Mutating a minibinder against a periplasmic heavy metal sensor

The target was a periplasmic heavy metal sensor from Bacteroidales.

Target sequence: MKRFLLILAIALTTLQVYGQGNRKFDPKKFEAELEQFIVTDAALTPQEASAFFPIYKEMQRKQRMLFNKVRRYRHVDIGDDKSCLEAIKNRDEAELEIKKLQQQYHLKFCEILPAKKVLRIIRAEDKFHRQAFRRATGRK

Starting binder sequence: SFKLITKKERKRLKAGLQFIAQILADISQEPDPDDKDLSAFMMRKILEGIRSYYLDNPNNEEFELIYKTAGRMFDALQDGESPETIKAIAEEV

All structures and binding effects here were predicted rather than measured, and they may be mistaken.

We began with I23Q/S52Y in the binder, which ranked about the same as the start. I23 had rested on target F25, which glutamine only grazed, and tyrosine gave up the hydrogen bond from S52 to target R130. The binder shifted and made other contacts, which may have offset these losses. The start remained our baseline, the design to beat.

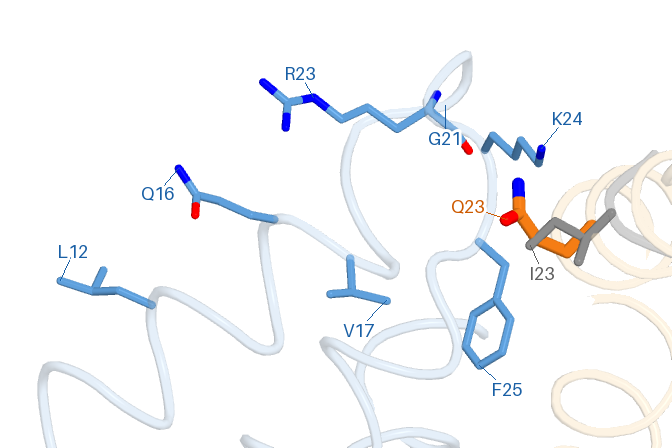
I23Q near target R23, K24 and F25, with the old side chain in gray, the new one in orange and the target in blue. In every panel, a dashed line is a polar contact in that particular model; the text goes by what most predictions agree on, which may be fewer bonds.

The second step, Y53E, ranked better and became the baseline. The tyrosine, on the binder's second helix, had leaned on target F133. Glutamate kept that contact and added salt bridges to target R130 and R134, so an acid seemed well suited to this pair of positive charges.

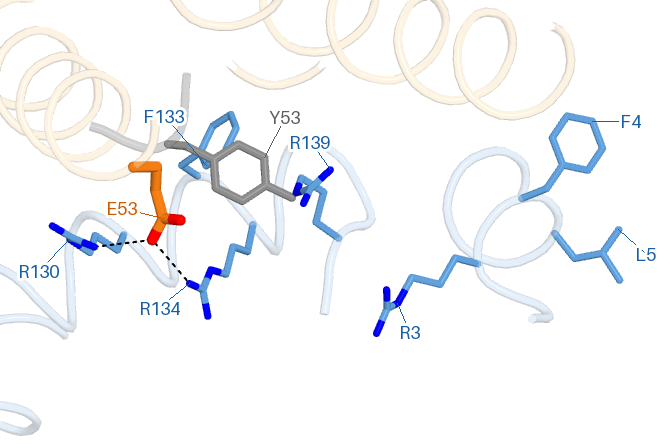
Y53E beside target R130, F133 and R134.

With E30Y/S39R/R44V/K45S, computed binding went down sharply. The old residues had made salt bridges to target K24 and E95, a hydrogen bond to target Q63, and contacts with target F25, P27, F67 and H129. The variant could not be placed reliably, so we had no new contacts to inspect and no single mutation to blame.

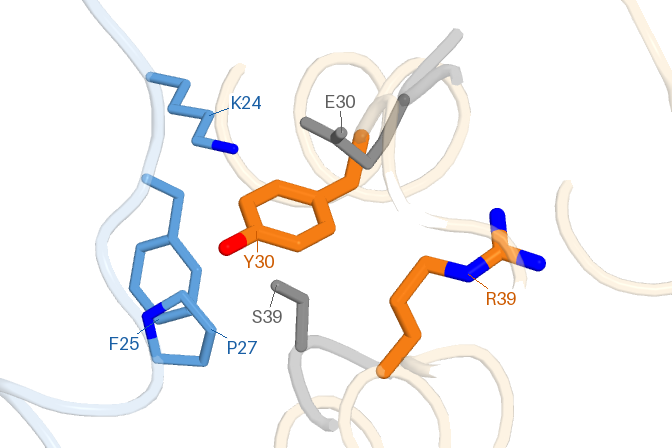
E30Y and S39R laid onto the earlier design's pose, near target K24, F25 and P27.

Next came E53D/A70F, which was superior by the score and was carried forward. The shorter acid still paired with target R130 and R134. On the binder's third helix, phenylalanine reached target F133, where alanine had made no lasting contact. That aromatic packing was a plausible source of the gain, though this step did not separate the two mutations.

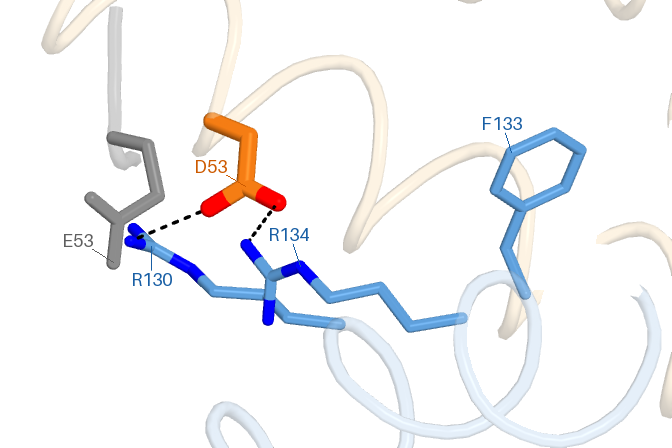
E53D beside target R130, F133 and R134.

A15I left computed binding essentially unchanged and was not kept. Neither side chain at this first-helix position stayed in contact with the target, so the added hydrophobic bulk apparently had little to act on.

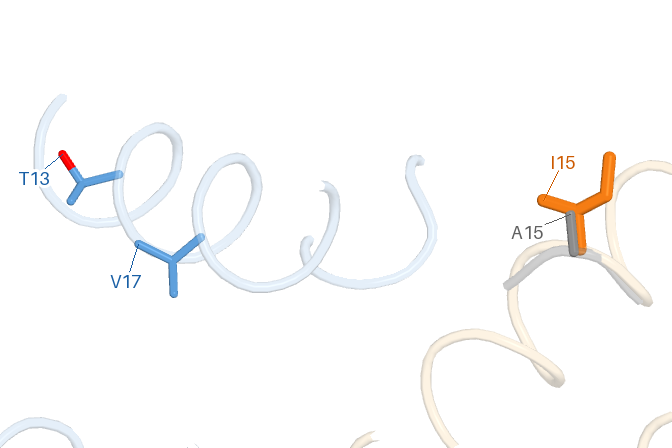
A15I with target T13 and V17.

S39L/M42L/I46W/D53Q made the design much less likely to bind, by the model. Both leucines stayed on target F25, but glutamine lost the salt bridges to target R130 and R134. Tryptophan spread beyond isoleucine's partners, target F30 and A132, onto H129, F133 and A136, and the binder moved. Lost charge pairing and crowding could both have contributed.

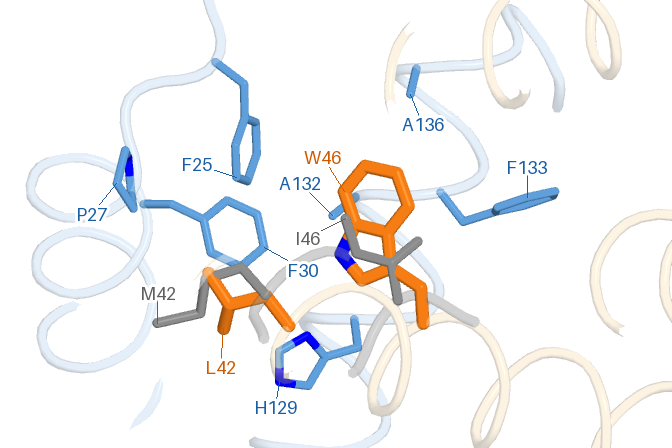
I46W and M42L among target F25, F30, H129, A132, F133 and A136.

Back on the first helix, A15N ranked level with the baseline, which stayed in place. Asparagine found no steady partner either, suggesting that polarity mattered as little as size here.

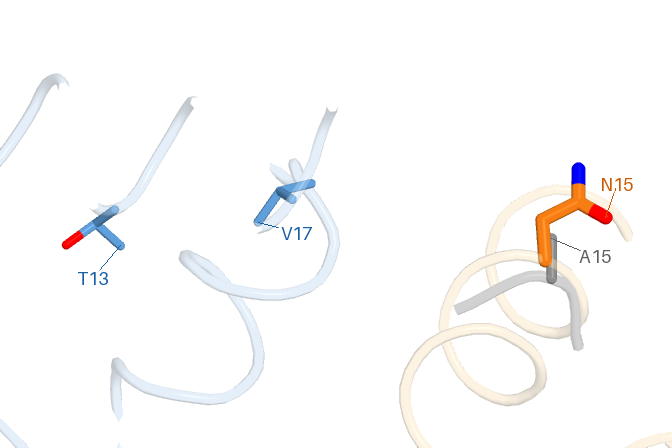
A15N with target T13 and V17.

Then I46F, on its own, was far inferior by the score. The ring kept isoleucine's contacts with target F30 and A132 and added H129 and F133, yet binder D53 lost its salt bridge to target R134, and binder L17 came off target F133. As with tryptophan, an aromatic side chain may have been too bulky, touching more of the target while unseating other contacts.

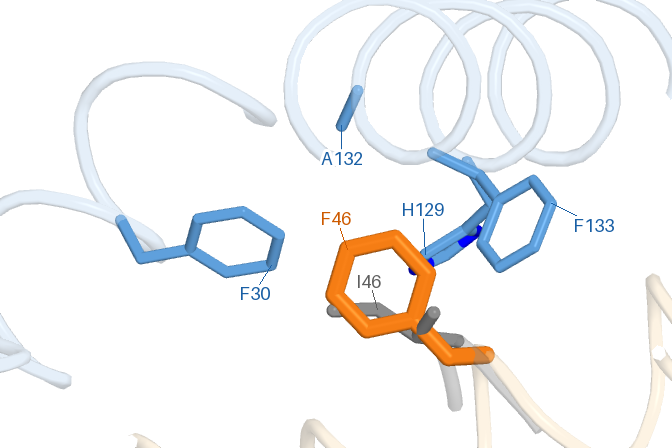
I46F among target F30, H129, A132 and F133.

D75Q ranked worse. The aspartate, on the third helix, had formed a salt bridge with target R74, whereas glutamine made a hydrogen bond to target R91. Binder D79 lost its own bridge to R74 as well. A neutral hydrogen bond was probably poor compensation for two charge pairs.

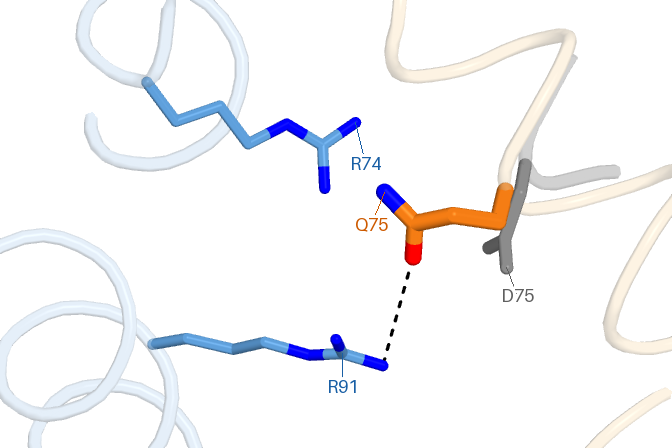
D75Q with target R74 and R91.

For D35M/D75E, the outcome was a near tie by the score, and the baseline held. Methionine settled against target P27 and K28, which aspartate had only brushed, without evident benefit. Glutamate preserved the salt bridge to target R74, consistent with charge mattering more than length at binder position 75.

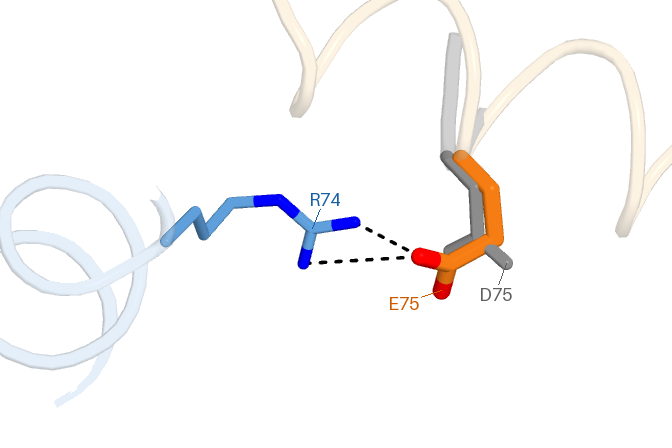
D75E beside target R74.

With I66G, computed binding went up, giving us a new baseline. This third-helix isoleucine had pressed on target F133, which glycine hardly reached. Binder D56 lost its bridge to target R130, but binder R12, L13 and I20 gained contacts with target G138, T137 and A136, respectively. Glycine usually destabilizes a helix, but here the vacated space may have let this end of the target settle against the binder's first helix.

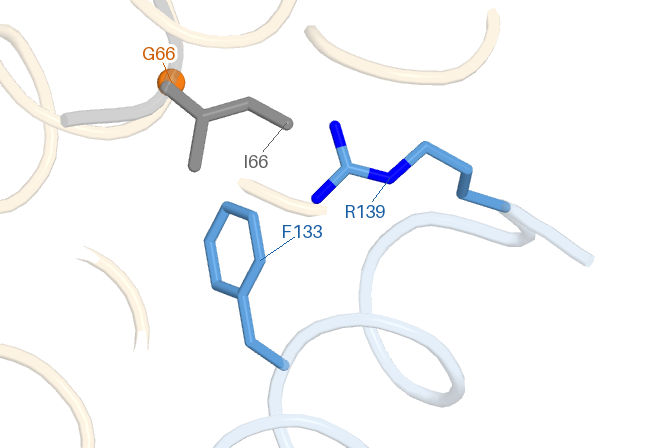
I66G near target F133 and R139.

The following step, D37W/E48F, was inferior by the score. Tryptophan traded a salt bridge to target R64 and a hydrogen bond to N68 for packing against target F67 and R71. Binder E48 had only skimmed target F67, and phenylalanine found no stable partner. Losing polar contacts while leaving a hydrophobic ring unused may have been the cost.

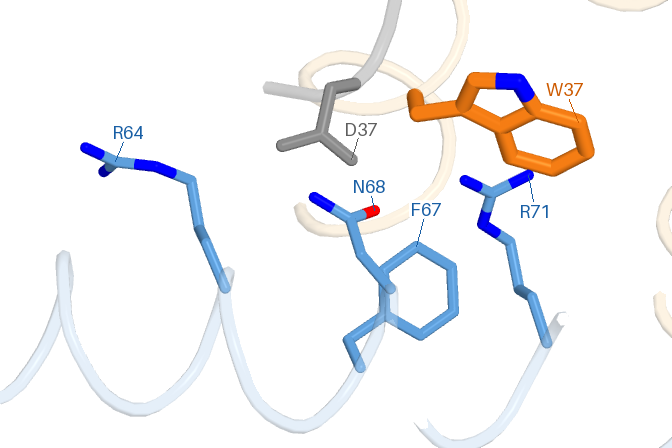
D37W among target R64, F67, N68 and R71.

I23M/F41I/M43W/I50Y ranked far worse. Binder F41 had spanned target Q60, Q63, R64 and F67, while isoleucine reached only R64 and F67. The new methionine and tryptophan both lay against target F25, and tyrosine took over the contact from I50 to target F133. Reduced coverage at 41 or extra bulk elsewhere could have been responsible.

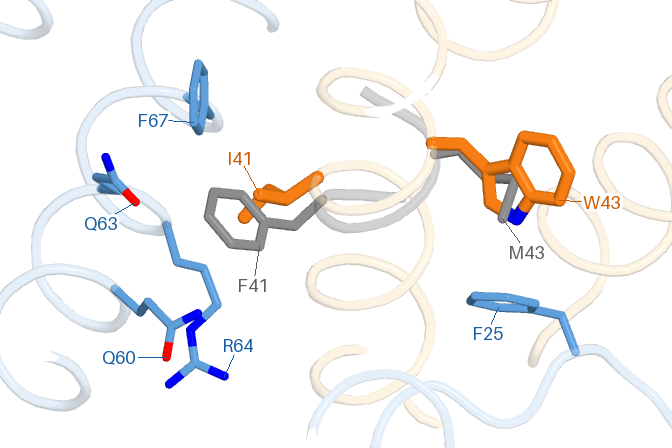
F41I and M43W with target F25, Q60, Q63, R64 and F67.

After L17E, the design was more likely to bind, by the model, and the mutation joined the baseline. Leucine had reached from the first helix to target F133, while glutamate formed a salt bridge with target R139. An acid again seemed to suit this arginine-rich stretch.

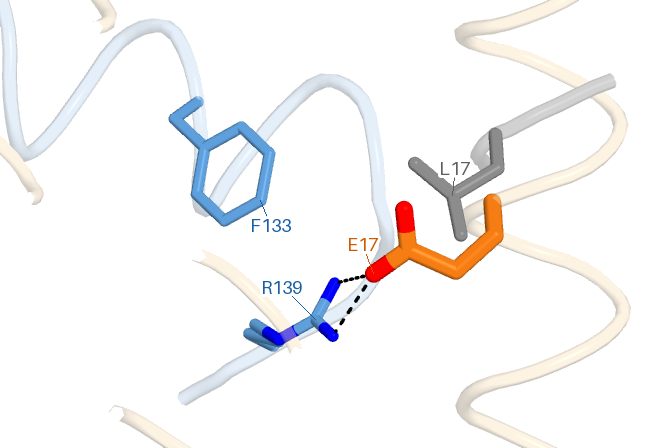
L17E with target F133 and R139.

F70V sent computed binding steeply down. Phenylalanine had lain against target F133, and with valine there was no trustworthy placement of the binder. This single mutation suggested that the large ring had become an anchor, one that a small hydrophobic side chain could not replace.

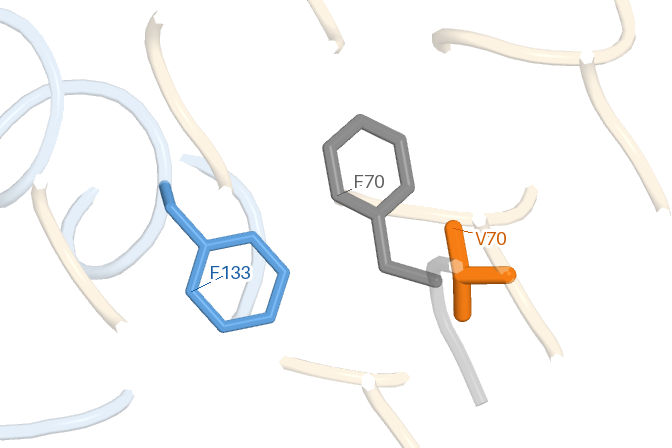
F70V laid onto the earlier design's pose, beside target F133.

The pair D37E/D53E was far inferior by the score. Binder D37 had by now only a glancing contact with target N68, and glutamate packed there and bridged to target R64. Binder E53 retained the bridges to target R130 and R134. Some contacts with target H129 and R74 disappeared elsewhere, but the contacts did not explain so large a drop.

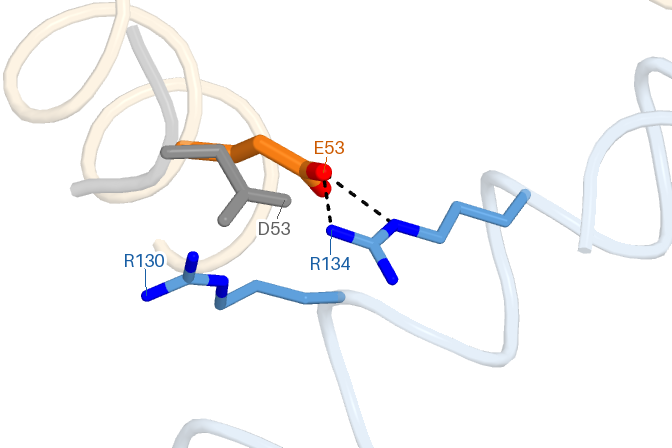
D53E beside target R130 and R134.

D37E/M42F/I50A/D53E ranked better than the baseline, and all four mutations were kept. The glutamates again bridged to target R64, R130 and R134. Phenylalanine held methionine's contacts with target F25, F30 and E31 and added P27, while alanine, like isoleucine before it, touched target F133. Since the two glutamates alone had fared badly, the difference lay with M42F, I50A or both, perhaps through fuller packing at 42 and more room at 50.

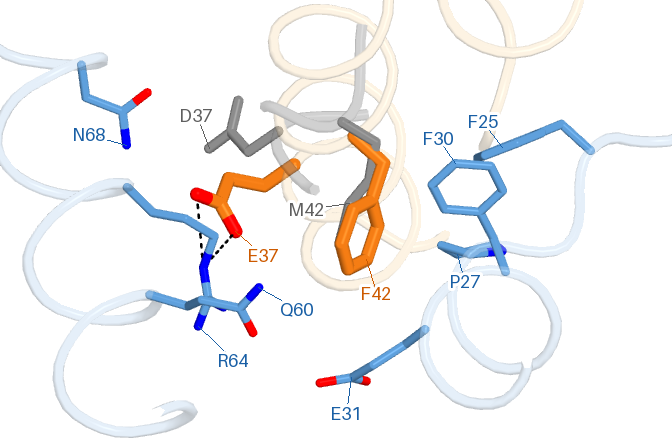
M42F and D37E with target F25, P27, F30, E31, R64 and N68.

With D79N, the design was about as likely to bind as before, by the model, so aspartate stayed. The salt bridge to target R74 became a hydrogen bond, which may have sufficed because binder D75 still supplied a negative charge.

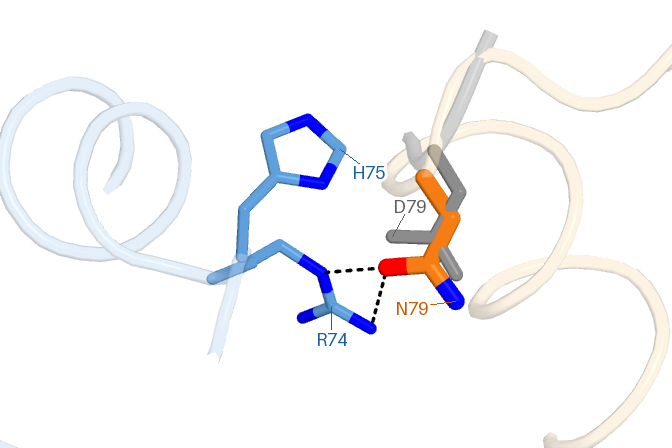
D79N near target R74 and H75.

D35Y ranked about even with the baseline and was not adopted. Aspartate had scarcely met target P27, whereas tyrosine lay against target R23 and P27. As with methionine, extra packing here brought no clear predicted benefit.

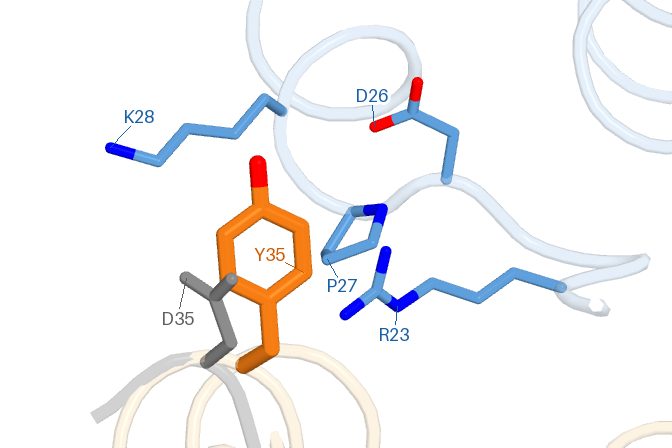
D35Y near target R23, D26, P27 and K28.

The best design overall therefore carried L17E/D37E/M42F/I50A/Y53E/I66G/A70F. It ranked far better than the start, and its interface was predicted with confidence.

Final binder sequence: SFKLITKKERKRLKAGEQFIAQILADISQEPDPDDKELSAFFMRKILEGARSEYLDNPNNEEFELGYKTFGRMFDALQDGESPETIKAIAEEV

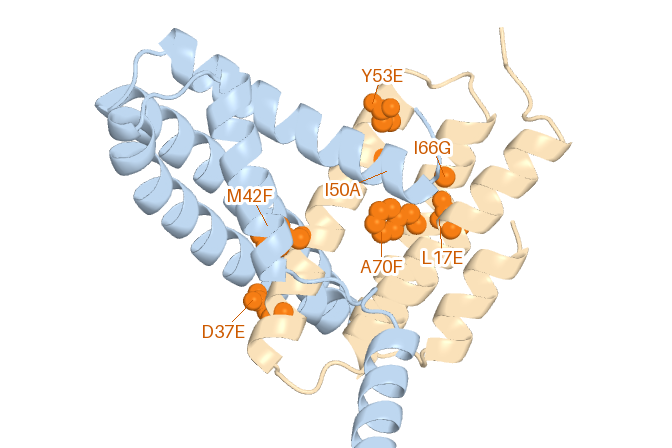
The final complex, with the target in pale blue, the binder in pale orange and the side chains that differ from the start as orange spheres.

So what did this target want from a binder? The predictions favored a closely fitted hydrophobic center: binder F70 on target F133, binder F41 across target Q60, Q63, R64 and F67, and binder F42 against target F25, P27 and F30. Of these rings, only F70 was tested alone. Around target F133, they favored a medium, branched side chain at binder position 46, glycine at 66 and, as part of a combination, alanine at 50.

Around that center, the predictions favored acids facing the target's arginines, most clearly at binder position 53 for R130 and R134, and at 75 for R74. Binder E37 paired with target R64, though its own contribution was never isolated. Glutamate also helped at binder position 17, although in the final model it was binder E62 that paired with target R139. Binder positions 15, 35 and 79 tolerated what was tried. The changes to avoid, by the model, were an aromatic ring at 46, a small side chain at 70 and loss of the charge at 75.